Engineer: The target is a zinc finger CGNR domain-containing protein from Actinomycetes.

Target sequence: MGGEPLVALDLADTLLLAAQPPVDLIDSPAAGATWWTVQAARLPEGPTPSLEATRALRAAIRDVLDAHLAGRPPLDTSIEDINAAAAAVPTSPRIVRTRTGIATQTRWHTEQGGNAALAALARETIELLASPERLATLRRCANPSCSMLFLAATKRRTWCAANVCGNRVRVARHYERTRGENKNP

Starting minibinder: MTLEELFAEEARGASLHERQDFLAAANEARRRLPPSASDEEIAQFMLERHPGDPHAARLYRRIRDALRR

Backbone model:
């Protein structure tokens, strides 16, 4: 199982609702910055978004995806936030010359002050929502200790990555036990 | 280079779960260590507290060693 194909889903999945209490992998400015740095190879260049902006976009993305899975309309504010993040950094295609011929690039227009990384995730979300066939593959992991969102490669797939997902829960529980044993207030 | 930049280089192509495991380990290290802890000290803490995953241990060791240079 390779990496999740959309960075927007990776962001949505930083909130681990199956844990008790729920775990937020981006619960501090440092944790947020770490998450963005790890994604950098899949994103346009630019400044790291603030934690506040990251969490706001995560909430909007999670709402629209949860709404789809629940058969309910998303919140208007979620739609507005996603659209605004995308619009803040318009793109255009361009041709570039390479050693072997030509290639295409996406130009990210940040002159108006928007954040290209946020716009990239917003765009991924919009494109997913605009593709009924891809959106129909959206699942929540059937493992009750998980709740990660993923795009199912086959219609029978019900787990995000059971062996890896189960191991991640065990690792988190190990850290929780170790912390409790070593640091009682 | 920072701890996070080295992880991104050393774990290019890392799975979603590998990135989430790194985040969780780094978050725990930063909660347990003083705010003044260096990135090397954070990597060392992560290495010492990750006993059940030899792949993670090799990765964190490589990162720690790079931070020492």
């Amino acid at each position: 199982m390779g990496g999740e194909p959309l960075v927007a889903l990776d962001l949505a999945d930083t909130l681990l609702l199956a844990a008790q209490p729920p775990v937020d992998l981006i619960d501090s400015p440092a944790a947020g910055a770490t998450w963005w740095t790890v994604q950098a190879a899949r994103l346009p260049e630019g400044p790291t978004p603030s934690l506040e902006a990251t969490r706001a976009l995560r909430a909007a993305i999670r709402d629209v995806l949860d709404a789809h899975l629940a058969g309910r309309p998303p919140l208007d504010t979620s739609i507005e936030d996603i659209n605004a993040a995308a619009a803040a950094v318009p793109t255009s295609p361009r041709i570039v010359r390479t050693r072997t011929g030509i290639a295409t690039q996406t130009r990210w227009h940040t002159e108006q002050g928007g954040n290209a990384a946020l716009a990239a995730l917003a765009r991924e979300t919009i494109e997913l929502l605009a593709s009924p066939e891809r959106l129909a593959t959206l699942r929540r992991c059937a493992n009750p200790s998980c709740s990660m969102l993923f795009l199912a490669a086959t219609k029978r797939r019900t787990w995000c990555a059971a062996n890896v997902c189960g191991n991640r829960v065990r690792v988190a529980r190990h850290y929780e036990r170790t912390r409790g044993e070593n640091k009682n207030p | 280079m920072t701890l996070e930049e080295l992880f991104a280089e050393e774990a290019r192509g890392a799975s979603l779960h590998e990135r989430q495991d790194f985040l969780a380990a780094a978050n725990e290290a930063r909660r347990r260590l003083p705010p003044s802890a260096s990135d090397e000290e954070i990597a060392q803490f992560m290495l010492e507290r990750h006993p059940g995953d030899p792949h993670a241990a090799r990765l964190y060791r490589r990162i720690r060693d790079a931070l020492r240079r």

Analyst: Every structure and effect on binding here is a computed prediction rather than a measurement.

Engineer: Give me a call on binder edit E4K for the first round: keep, cut, or indifferent?

Analyst: Cut; predicted binding worsens. Binder E4, early in helix 1, hydrogen-bonds to target T34 and rests against T34 and T37. The lysine variant has no reliable pose, but positive charge is generally unfavorable at the start of a helix, which may contribute.

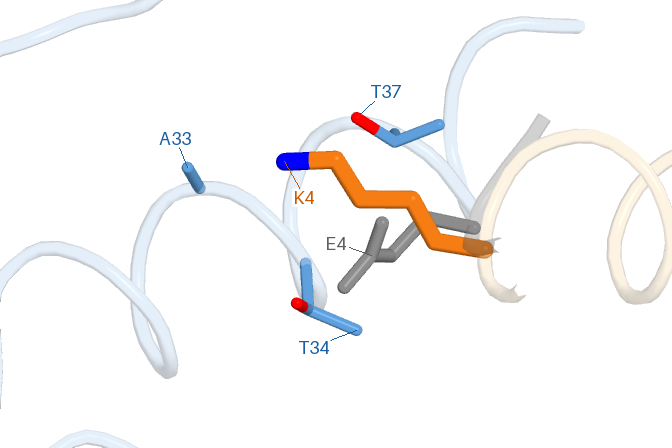
Binder edit E4K near target T34 and T37, with the old side chain gray, the new one orange and target residues blue. Throughout, dashed lines are the polar contacts of just the one model drawn; the discussion ignores those that don't recur across predictions.

Engineer: Would R19M likely compromise the binder's hold?

Analyst: Yes, the predicted hold loosens, so arginine stays. Binder R19 in helix 2 forms a salt bridge with target D10 and touches V38, though it lies near the target's positive R42. Methionine cannot make that bridge, a plausible cost here, although its placement is uncertain.

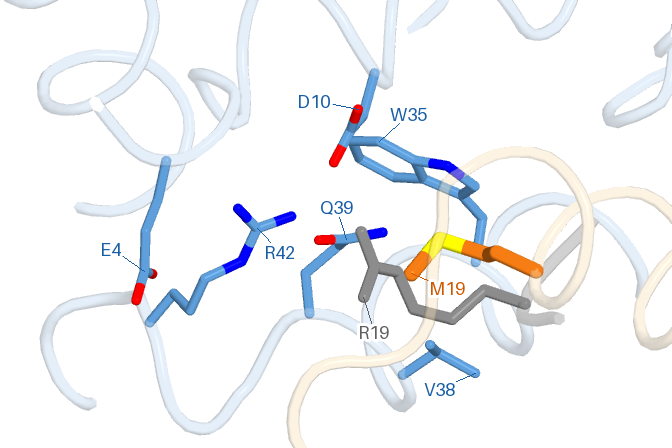
Binder edit R19M near target D10, V38 and R42.

Engineer: How would L23P change engagement with the target?

Analyst: It greatly weakens predicted engagement and is dropped. Binder L23 lies against target T34 and W35. No dependable pose emerges with proline, which probably both sacrifices that packing and disrupts the backbone hydrogen bonds of helix 2.

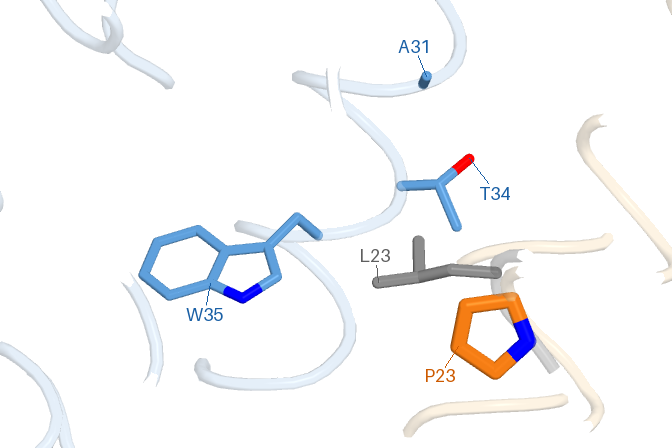
Binder edit L23P, laid onto the earlier pose, near target A31, T34 and W35.

Engineer: Is binding impaired by Q20I?

Analyst: Yes, it is predicted to be, so glutamine stays. Binder Q20 in helix 2 hydrogen-bonds to the target's D13 backbone and R168, and nestles against L25 and R168. Isoleucine's side chain can make neither bond, which may matter in this design, though the variant cannot be placed with confidence.

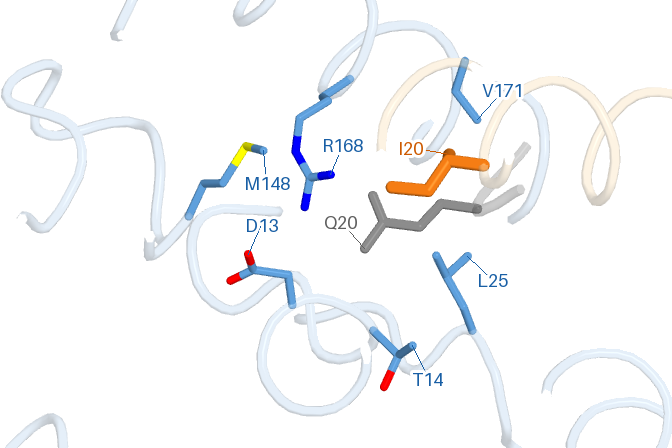
Binder edit Q20I near target D13, L25 and R168.

Engineer: Keep, cut, or indifferent on L16R?

Analyst: Keep; predicted binding improves, and this becomes the working design. Binder L16 in helix 2 sits against target D10 and M148. Arginine retains the M148 contact, forms salt bridges with target D10 and D13, and hydrogen-bonds to the L149 backbone. A long, positive side chain seems better matched to this acidic patch.

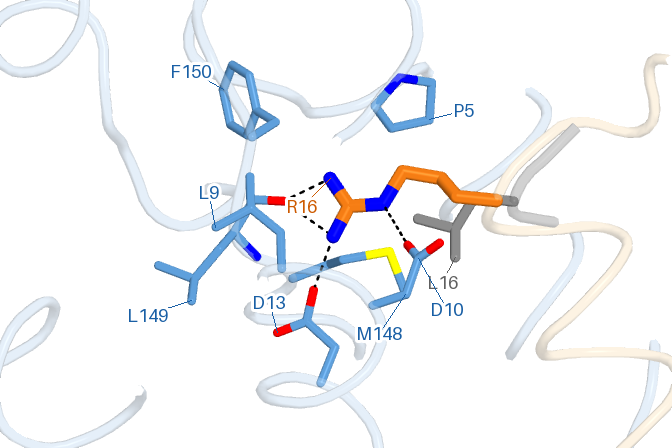
Binder edit L16R near target D10, D13, M148 and L149.

Engineer: Would D21R loosen the hold?

Analyst: Unlikely; the predicted hold stays about the same, and the edit is set aside. Binder D21 in helix 2 forms a salt bridge with target R168, whereas arginine puts like charges together. Elsewhere, binder R30 gains a hydrogen bond to target T34, which might offset that cost.

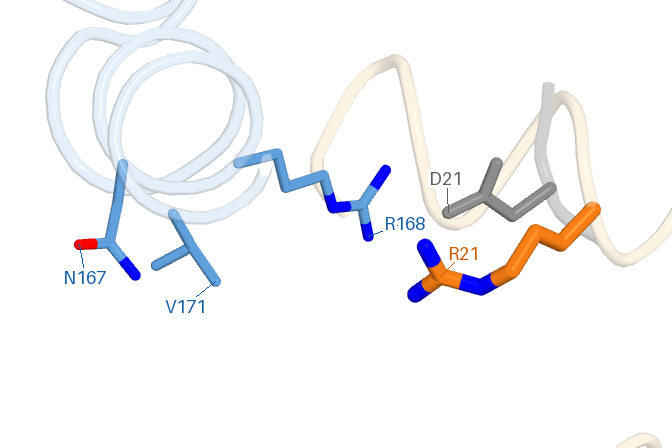
Binder edit D21R near target N167, R168 and V171.

Engineer: What does H50L do to engagement?

Analyst: It leaves modelled engagement essentially unchanged, so histidine remains. Binder H50 in helix 3 only grazes target Y175, and leucine finds no lasting contact. There appears to be little to lose here.

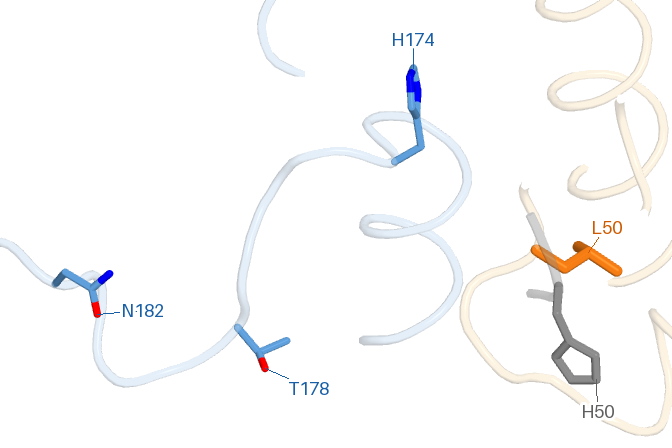
Binder edit H50L near target H174, T178 and N182.

Engineer: Does E4P impair binding?

Analyst: Not at all; predicted binding is greatly enhanced, and E4P joins the working design. Proline gives up the glutamate's hydrogen bond to target T34 but still fits against T34 and T37, while binder R30 picks up a hydrogen bond to T34. Proline is often comfortable in a helix's first turn, so it may steady helix 1 in a way lysine cannot.

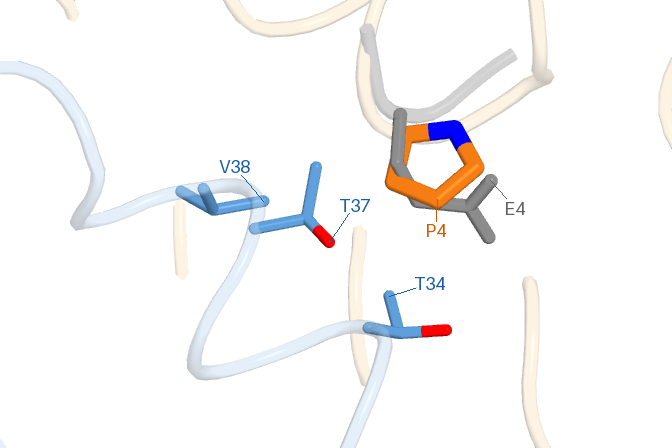
Binder edit E4P near target T34, T37 and V38.

Engineer: What is your call on F22P?

Analyst: Cut; computed binding worsens sharply. Binder F22 leans on target V38, and the variant has no trustworthy pose. This position lies well inside helix 2, so proline probably distorts the helix as well as removing the aromatic contact.

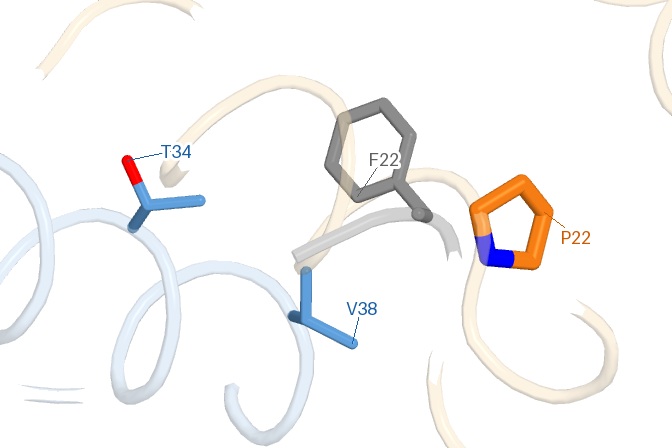
Binder edit F22P, laid onto the earlier pose, near target T34 and V38.

Engineer: Would Q20E together with R30W compromise the hold?

Analyst: Yes, severely in the prediction, so both are dropped. Binder Q20 hydrogen-bonds to the target's D13 backbone and touches L25 and M148. Further along helix 2, binder R30 meets target A30 and hydrogen-bonds to T34. Glutamate might be repelled by target D13, and tryptophan might fit poorly, but the pose is unresolved and neither edit can be singled out.

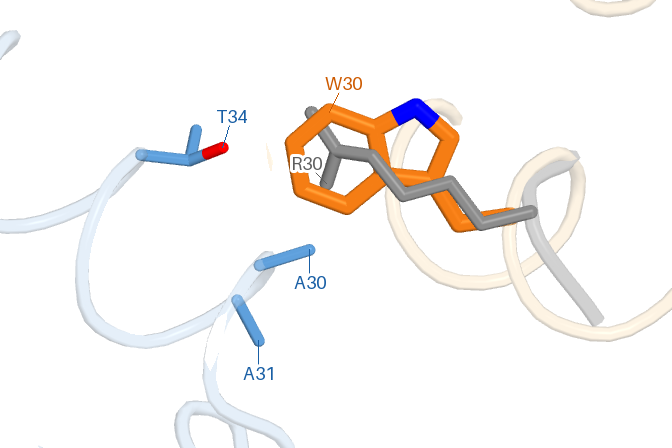
Binder edit R30W, laid onto the earlier pose, near target A30, A31 and T34.

Engineer: How would R19M change engagement in the current working design?

Analyst: This time predicted engagement is about unchanged, and R19 stays. Methionine touches target D10 and V38, losing the salt bridge but also the unfavorable pairing with target R42. With binder R16 now bridging to D10 and binder P4 in place, the interface may depend less on R19.

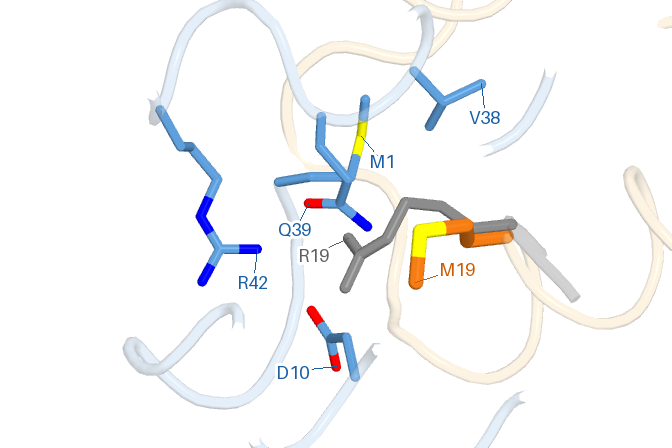
Binder edit R19M beside target D10, V38, Q39 and R42.

Engineer: Is binding impaired by F7L with P51A?

Analyst: No, it's predicted to improve, and both enter the working design. In helix 1, binder F7 rests on target V38, while leucine only brushes T34 and V38. Binder position 51, in a loop, has no stable target contact before or after. Elsewhere, binder A8 gains contact with target T37 and binder R31 forms a salt bridge with target D27, while binder R19 leaves V38. The binder may settle differently, but neither edit alone can be credited.

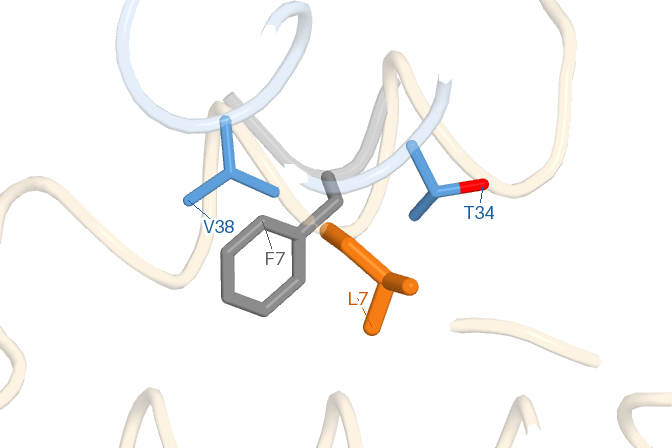
Binder edit F7L near target T34 and V38.

Engineer: Keep, cut, or indifferent on A8Y?

Analyst: Cut; predicted binding is far worse. Binder A8 in helix 1 touches target T37. Tyrosine also reaches target V38, A40 and A41, while binder R30 loses contact with target A30. The contacts don't readily explain so large a drop; perhaps the bulky ring shifts how the binder sits.

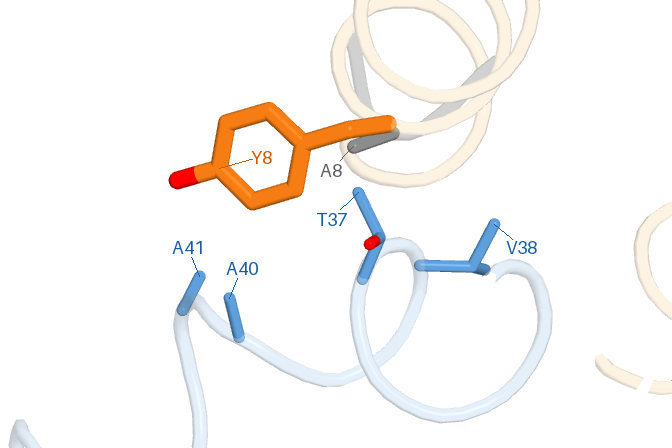
Binder edit A8Y near target T37, V38, A40 and A41.

Engineer: Would A11L plus R16L likely weaken the hold?

Analyst: Yes, the expected hold is much weaker, so neither is kept. Binder A11 in helix 1 skims target V38, and leucine there makes no persistent contact. Binder R16 has salt bridges to target E4, D10 and D13, a hydrogen bond to the L149 backbone, and packing against P5 and M148. Leucine merely touches target D10, D13 and M148, and binder F22 also loses target V38. The missing charge pairs are a likely cause, given the earlier L16R round, though A11L may contribute.

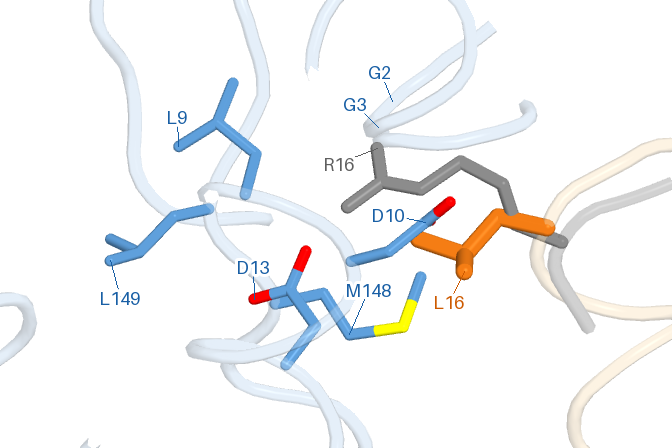
Binder edit R16L near target D10, D13, M148 and L149.

Engineer: How would Q20V change engagement?

Analyst: It leaves predicted engagement about level and is not carried forward. Valine loses the hydrogen bond to the target's D13 backbone but preserves packing with target L16, L25 and M148. Binder L23 trades target T34 for L25, and binder F22 loses target V38. Glutamine no longer bonds to target R168 in this working design, which may be why valine is tolerated where isoleucine earlier is not. Their size difference could also matter.

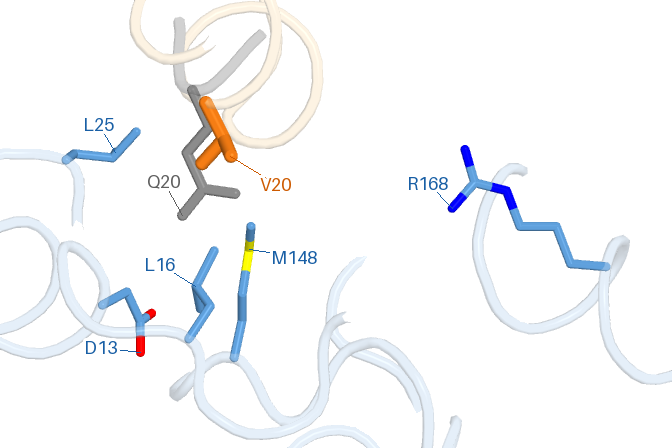
Binder edit Q20V near target D13, L16, L25 and M148.

Engineer: Which variant ranks highest overall?

Analyst: The one carrying E4P, F7L, L16R and P51A, with predicted binding far better than the start.

Its sequence: MTLPELLAEEARGASRHERQDFLAAANEARRRLPPSASDEEIAQFMLERHAGDPHAARLYRRIRDALRR

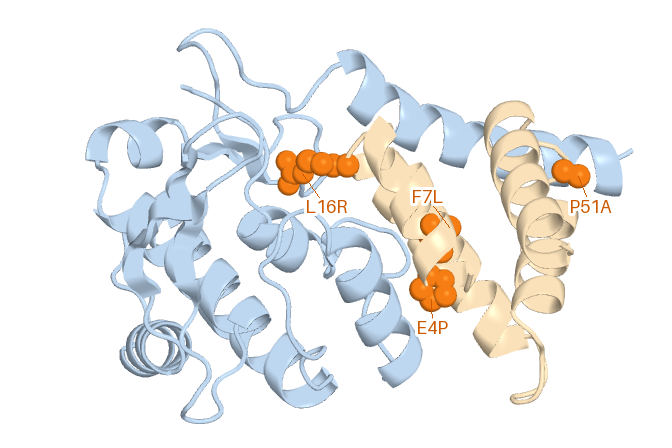
The whole final complex, with the target pale blue, the binder pale orange and side chains that differ from the start as orange spheres.

Engineer: What does this target want from a binder?

Analyst: The predictions favor an interface carried by binder helix 2, with arginine at 16 facing the target's acidic E4, D10 and D13. Hydrophobic binder residues F22 and L23 cover target V38, T34 and W35, and binder H17 lies against target M148, C160 and V164. Binder R30 and R31 add polar links to target T34 and D27. In helix 1, they favor proline at 4 and a small residue at 8, with leucine at 7 supported only alongside P51A.

Binder positions 21 and 50 tolerate the replacements tried, while 19 and 20 accept nonpolar side chains in the later designs. The predictions argue against proline inside helix 2, lysine at 4, tyrosine at 8, giving up the charge at 16, and combining Q20E with R30W.